# Reshaping a nanobody interface against a cation efflux protein

The target is a Bacillota protein containing a cation efflux cytoplasmic domain, shown here as what may be a single domain: MDPIITDDEEVNRLKKMTEEIVTNIDQRFTIHDFRIVKGETHTNLIFDVVVPAELDVPATKLIHRIEKAIKAEDPNYYPVITVDKNYVSTCINETI

The starting binder is a nanobody: QVQLVESGGGLVQPGGSLRLSCAASGFTFDDSVMAWFRQAPGKEREGVSWLDLEIGLTTYVDSVKDRFTISRHNANNTVYLQMNMLKPEDTAIYYCAADVNLRNPYNEKLYNYWGQGTQVTVSS

This is the structural model for those sequences.
Amino acid sequence: MDPIITDDEEVNRLKKMTEEIVTNIDQRFTIHDFRIVKGETHTNLIFDVVVPAELDVPATKLIHRIEKAIKAEDPNYYPVITVDKNYVSTCINETI
Amino acid sequence: QVQLVESGGGLVQPGGSLRLSCAASGFTFDDSVMAWFRQAPGKEREGVSWLDLEIGLTTYVDSVKDRFTISRHNANNTVYLQMNMLKPEDTAIYYCAADVNLRNPYNEKLYNYWGQGTQVTVSS
């Protein structure tokens, strides 16, 4: 008897898929606040992508790139993406 | 008929500079990632730098950060690698490569097109 996939397992699978898509673009990108909304014919994937502020990445182009990759996995996935810039310094504070 | 033609390699002393060029044709340049890879004698080929032309992102391996700069020509399909403060360990054949599928540009096995390579030798 095979286990039945729960809604939490599906959300975690889709989150992991989305994280992989985003990190294959650049390992410094992260996602936050990932959730799904399932409809009759499609599933919305709602999340934020956090980009280090020092990177000059046009948000519209990044969103389009991620949308294409998600659609390639399943055309019934509809991403809703917000790009956030991380302005908090990530500089390594070297102590002697 | 895709072509990637590297040029600009040569012999240079440690601390010196070289600029490599890669002229690309036969594919949609602005929808690709252009990358430089290198292979030193007796070593596996490794990625050096990437220019994601779709989103305008540049990436470098740690060993060349702040010494190498990848860029593009404003008006044609040419990518450059400016190499400053060259060290003997930078000696290698440098290859220009193009990824047009954009699945994982850090996986060299997924690159569609490769140039013939240009030799860079850093020696006293």

Numbering runs sequentially along each chain, with no antibody scheme. The site combines helical residues of the target, including N24, I25 and the positively charged K61, R65 and K68, with loop residues such as L55 and V57. The binder's CDR2 loop meets the charged group and the target loop, while CDR3 reaches R65, N24 and I25.

All structures and changes in binding here come from computation, not experiment. Each trial alters the baseline, the best design so far, and is compared with it.

## The CDR2 and CDR3 contacts

Trial 1 changes the binder's D to E at position 52, G to V at 56 and Y to E at 106. D52 forms a salt bridge with the target's R65, G56 grazes its D56, and Y106 rests on N24 and hydrogen-bonds to the I25 backbone. The result is a large predicted loss. No reliable pose emerges, so the blame cannot be divided.

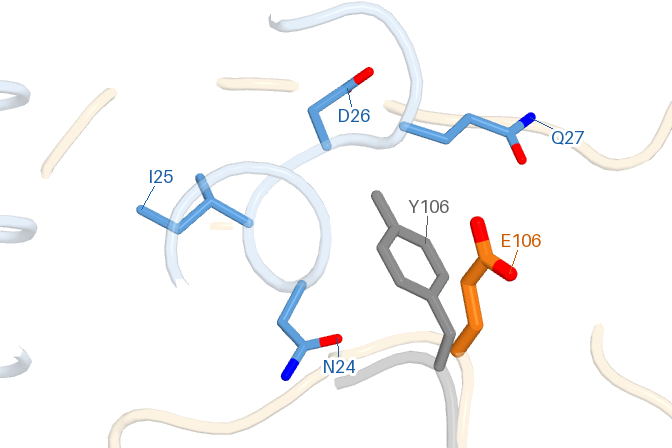
Y to E at 106, overlaid on the baseline pose, with the old side chain gray, the new one orange and target residues N24 to Q27 blue. Each close-up shows one of several predicted models, with close polar atoms joined by dashes; the text counts only contacts that most of the models share.

Trial 2 substitutes E to L at position 54, G to Y at 56 and L to K at 102. E54 pairs with the target's R65 and K68, G56 makes little contact, and L102 lies against R65. The variant scores far below the baseline, and its placement is uncertain. Removing an acid and adding a lysine beside arginine may be electrostatically unfavorable.

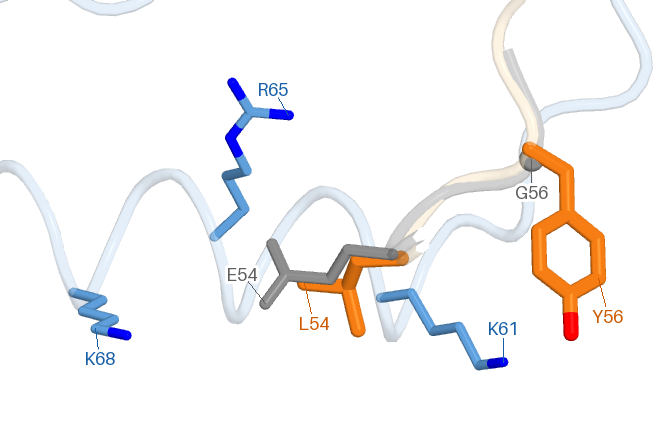
E to L at 54 and G to Y at 56, with target K61, R65 and K68.

Trial 3 makes one substitution, R to G at position 103, where the arginine only brushes the target's N24. It comes out behind in the prediction. The glycine has no steady contact, and although the binder's L57 gains the target's F29, Y106 loses its hydrogen bond to I25. Glycine's flexibility may unsettle CDR3.

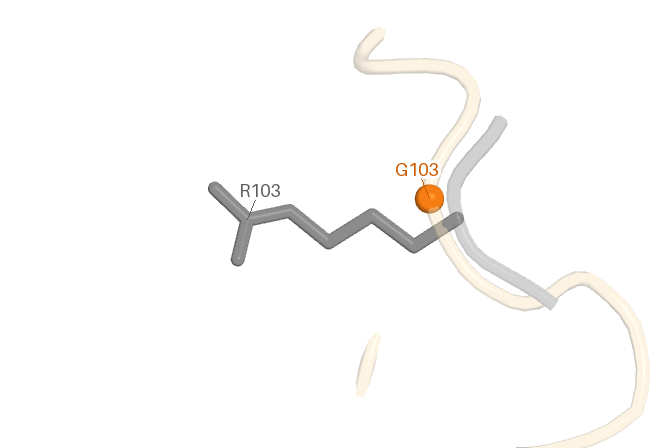
R to G at 103, with no target residue near enough to draw.

In trial 4, T to P at position 59 replaces a residue that lightly touches the target's D26 and R28. The predicted loss is large, with no dependable pose. Such faint contacts hardly explain it, but proline restricts the backbone and lacks an amide hydrogen, so it may distort the strand leaving CDR2.

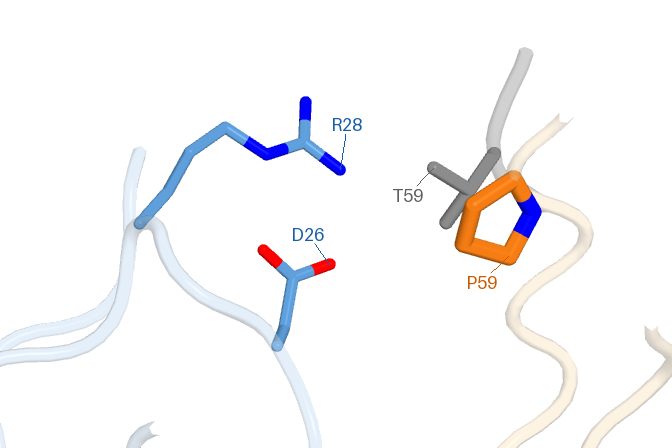
T to P at 59, near target D26 and R28.

Trial 5 tests I to E at position 55, where isoleucine packs against the target's V57 and K61. This scores far below the baseline and cannot be placed with confidence. Despite the nearby lysine, the spot probably needs a nonpolar group, since burying a carboxylate means stripping away its water.

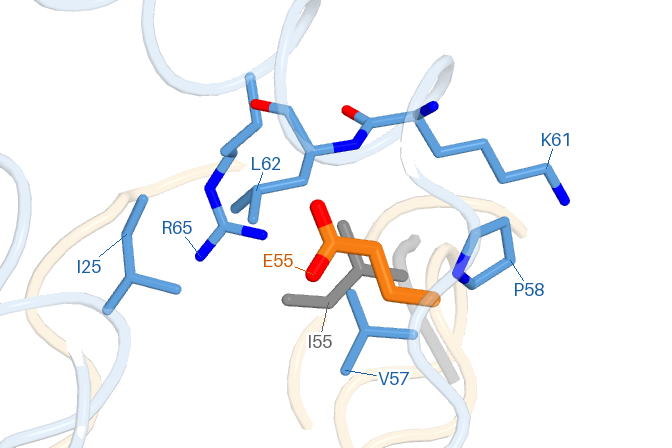
I to E at 55, overlaid on the baseline pose, among target I25, V57, K61, L62 and R65.

Trial 6 combines L to Y at position 57, N to D at 104 and Y to F at 106. The binder's L57 lies on the target's D26 and L55, while N104 and Y106 both meet N24. The combination falls far behind in the prediction. Without a trustworthy pose, the cause stays open.

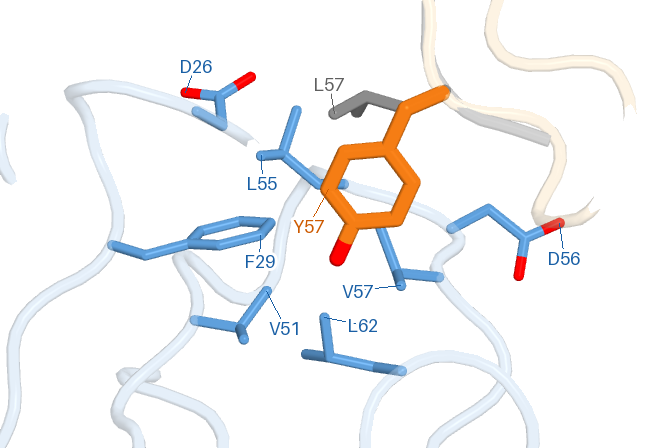
L to Y at 57, overlaid on the baseline pose, near target D26, F29, L55 and V57.

## Around the target's V57 and R65

Trial 7 changes I to F at position 55, the binder residue resting on the target's V57 and K61. This brings a predicted gain, and F55 enters the baseline. The ring keeps those neighbors and adds I25, P58, L62 and R65. Fuller coverage of this largely nonpolar patch seems to outweigh losing the E54 salt bridge to K68 and the Y106 hydrogen bond to I25.

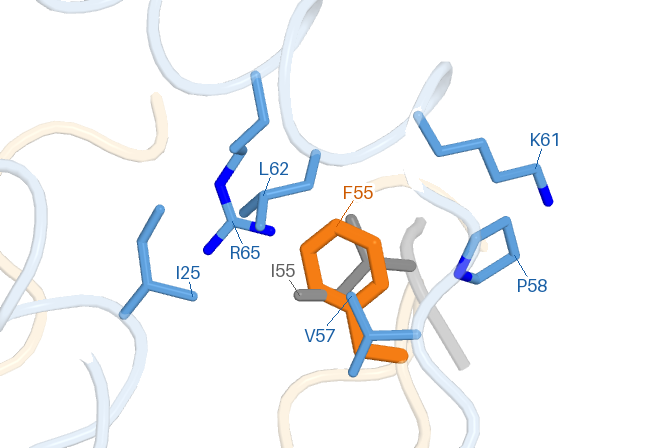
I to F at 55, with target I25, V57, P58, K61, L62 and R65.

Trial 8 introduces V to Q at position 33, D to E at 52 and E to L at 54. V33 grazes the target's R65, and both acids form salt bridges with it. The variant scores far below the baseline and has no convincing pose. Lengthening one acid while removing the other may leave R65 poorly paired.

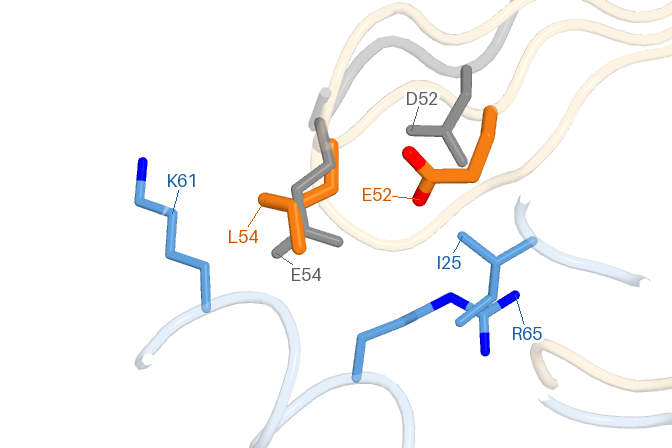
E to L at 54 and D to E at 52, with target I25, K61 and R65.

Trial 9 makes only L to G at position 102, whose leucine packs against the target's R65. A large predicted loss follows. Glycine scarcely reaches the arginine, suggesting that in this baseline the leucine supplies packing that nothing else replaces.

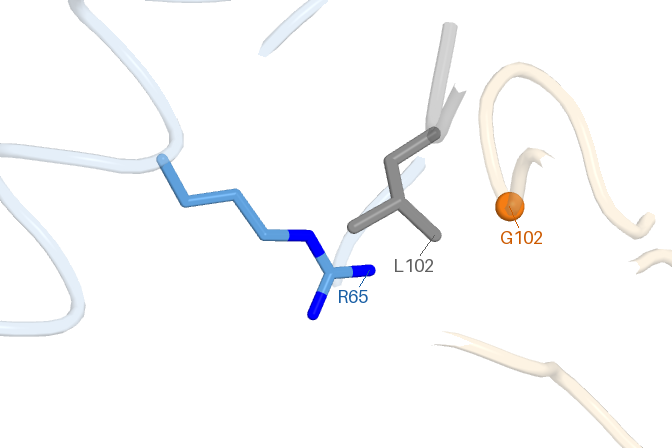
L to G at 102, beside target R65.

Trial 10 applies V to A at position 33, F to L at 55 and L to R at 57. V33 brushes the target's R65, F55 covers the nonpolar patch, and L57 contacts the target's D26 and L55. The design comes out far behind in the prediction, with its pose unresolved. Arginine may suit the nonpolar target loop poorly, but no substitution is isolated.

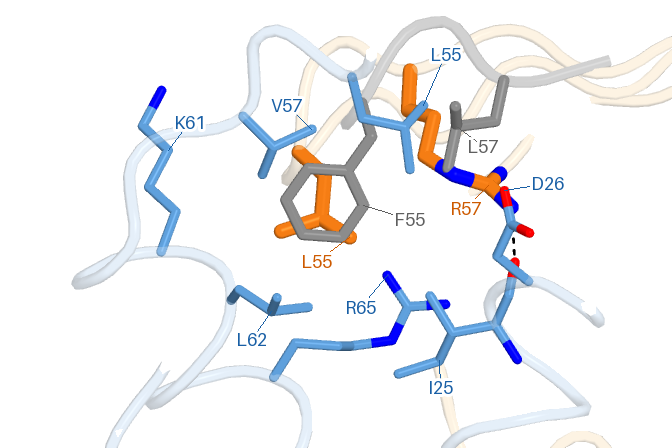
F to L at 55 and L to R at 57, with target I25, D26, L55, V57 and L62.

Trial 11 brings together E to A at position 54, P to F at 105 and Y to T at 106. E54 bridges to the target's R65, while P105 and Y106 sit against N24. The predicted loss is large. F105 reaches N24 and I25, but A54 only skims K61 and R65, and T106 barely meets N24. The added ring apparently cannot offset the smaller side chains.

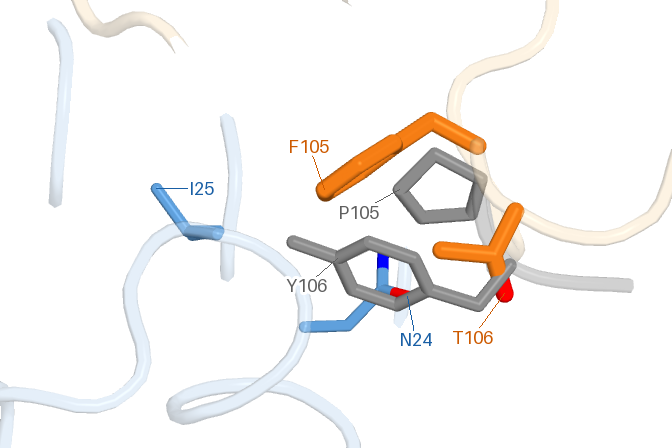
P to F at 105 and Y to T at 106, with target N24 and I25.

Trial 12 makes V to G at position 33, E to L at 54 and L to F at 57. The outgoing residues respectively graze the target's R65, pair with its charge, and rest on its D26 and L55. This variant scores far below the baseline. L54 packs on K61 and R65, F57 meets I25, and the binder's D31 gains polar bonds to H64 and K68. However, G33 has no stable contact and F55 leaves P58. The contacts alone do not explain so large a drop.

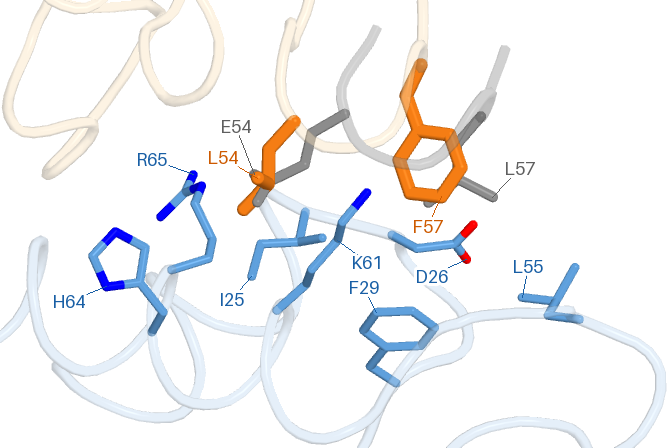
L to F at 57 and E to L at 54, with target I25, D26, L55, K61, H64 and R65.

## CDR2 against the helix carrying H64

Trial 13 combines V to I at position 33, E to I at 54 and F to L at 55. Beforehand, V33 brushes the target's R65, E54 forms a salt bridge with it, and F55 spans the nonpolar patch. The outcome is a large predicted gain, and all three substitutions carry forward.

The pose shifts. I33 still only grazes R65, I54 packs on H64 and R65, and L55 keeps the ring's neighbors except P58. The binder's D31 hydrogen-bonds to H64 and forms a salt bridge with K68, while its L57 leaves the target's D26 and L55. The aliphatic pair may seat CDR2 better against the helix. D31 makes similar bonds in trial 12, so those alone seem insufficient.

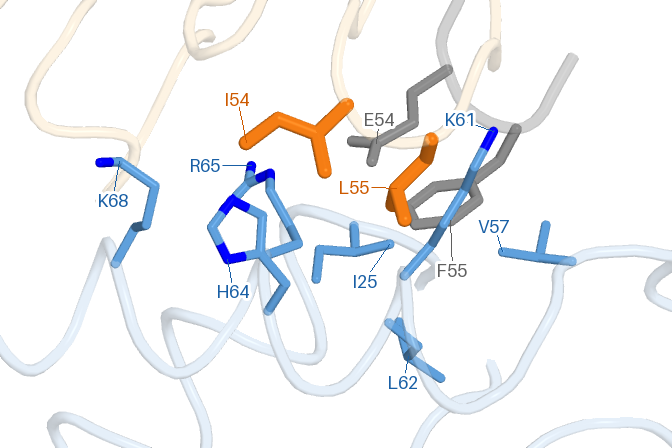
F to L at 55 and E to I at 54, with target I25, V57, K61, L62, H64, R65 and K68.

Trial 14 tries L to F at position 55 alone, where leucine contacts the target's I25, V57, K61, L62 and R65. It lands far behind in the prediction. The ring misses R65, and the binder's L57 loses the target's V57. Phenylalanine outscores isoleucine in trial 7, so the preferred shape here probably depends on the neighbors and the pose.

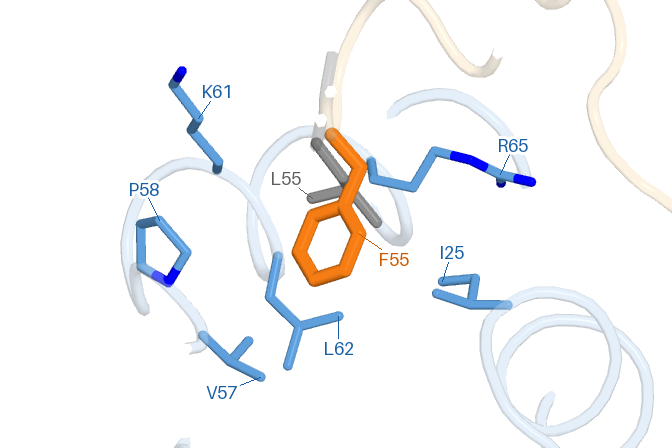
L to F at 55, among target I25, V57, P58, K61, L62 and R65.

Trial 15 substitutes I to T at position 54, N to G at 101 and Y to H at 106. I54 packs on the target's H64 and R65, N101 skims K68, A69 and A72, and Y106 lies on N24. Together they give a large predicted loss. T54 keeps only R65, G101 just grazes A72, and H106 barely reaches N24. The binder's L55 loses I25, and R103 trades M17 and I21 for A72. Thinner packing in both loops is a plausible cause.

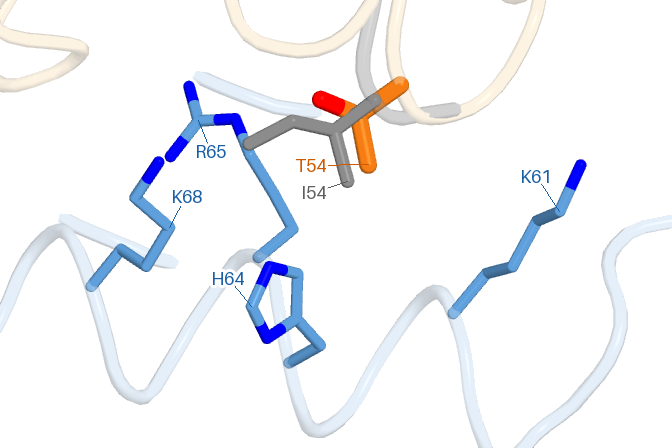
I to T at 54, with target K61, H64, R65 and K68.

## CDR1 and CDR3 near K68 and A72

Trial 16 changes D to E at position 31, N to D at 101 and L to G at 102. D31 bonds to the target's H64 and K68, and N101 lightly touches K68, A69 and A72. L102 packs on R65 and A69, with a backbone hydrogen bond to R65. The variant scores above the baseline and replaces it.

E31 keeps the polar bonds, adding packing on H64 and a backbone hydrogen bond with K68. D101 packs on A72, and G102 retains the backbone bond to R65. The binder's V100 gains a backbone hydrogen bond to K68, and N104 hydrogen-bonds to N24. As in trial 15, L55 loses I25 and R103 moves to A72. Glycine at 102, costly in trial 9, may be tolerated now because the backbone holds this stretch to the helix.

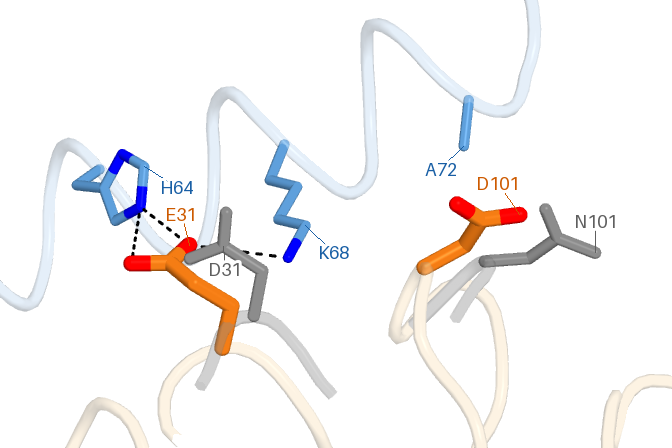
D to E at 31 and N to D at 101, with target H64, K68 and A72.

Trial 17 makes I to V at position 33, D to N at 101 and Y to F at 106. The existing residues graze the target's R65, pack on A72 and pack on N24, respectively. The prediction is essentially unchanged, so the baseline stays. Each replacement keeps its contact, though R103 loses its packing on E73. Unless the effects cancel, the extra carbon at 33, the charge at 101 and the hydroxyl at 106 matter little here.

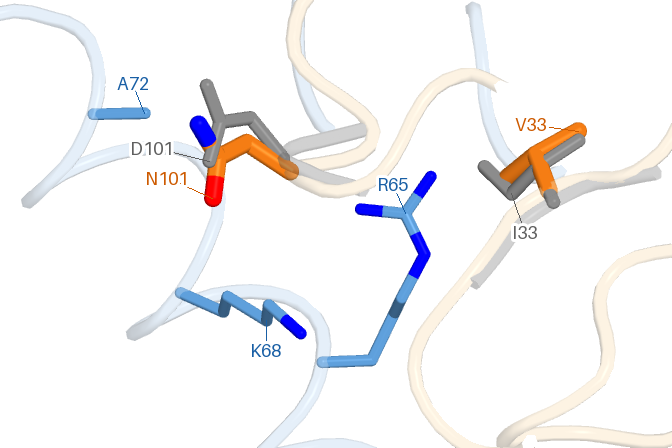
D to N at 101 and I to V at 33, with target R65, K68 and A72.

## The whole interface

The best design comes from trial 16: QVQLVESGGGLVQPGGSLRLSCAASGFTFDESIMAWFRQAPGKEREGVSWLDLILGLTTYVDSVKDRFTISRHNANNTVYLQMNMLKPEDTAIYYCAADVDGRNPYNEKLYNYWGQGTQVTVSS

It differs from the start by E31, I33, I54, L55, D101 and G102. It scores far above the starting nanobody in the prediction, and its modelled interface is confident.

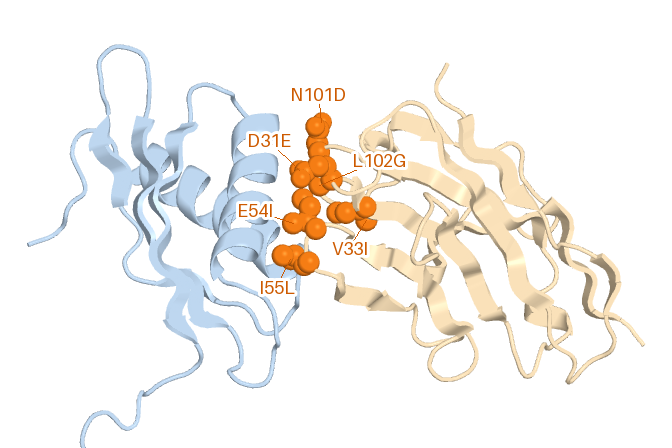
The final complex, with the target pale blue, the binder pale orange and side chains that differ from the start as orange spheres.

The predictions favor a binder that combines nonpolar packing with well-placed polar bonds along the target's helix from K61 to E73. In CDR2, they favor isoleucine at 54 against K61, H64 and R65, and leucine at 55 against V57, K61, L62 and R65. The binder's L57 adds a nonpolar contact with the target's V57.

Charge pairs flank this core: the binder's E31 with K68, D52 with R65, and R103 with the target's E73. CDR3 also holds the helix through backbone hydrogen bonds at 100 and 102, while N104 and an aromatic ring at 106 meet N24. Positions 33 and 101 appear to accept conservative substitutions.

The predictions argue against glutamate at 55, proline at 59 and glycine at 103, each tested alone in the starting design. Glycine at 56 is prudent to keep, though its replacements appear only in combinations. Finally, avoid assuming that a result transfers between baselines: phenylalanine at 55 and glycine at 102 each appear in both a predicted gain and a large predicted loss.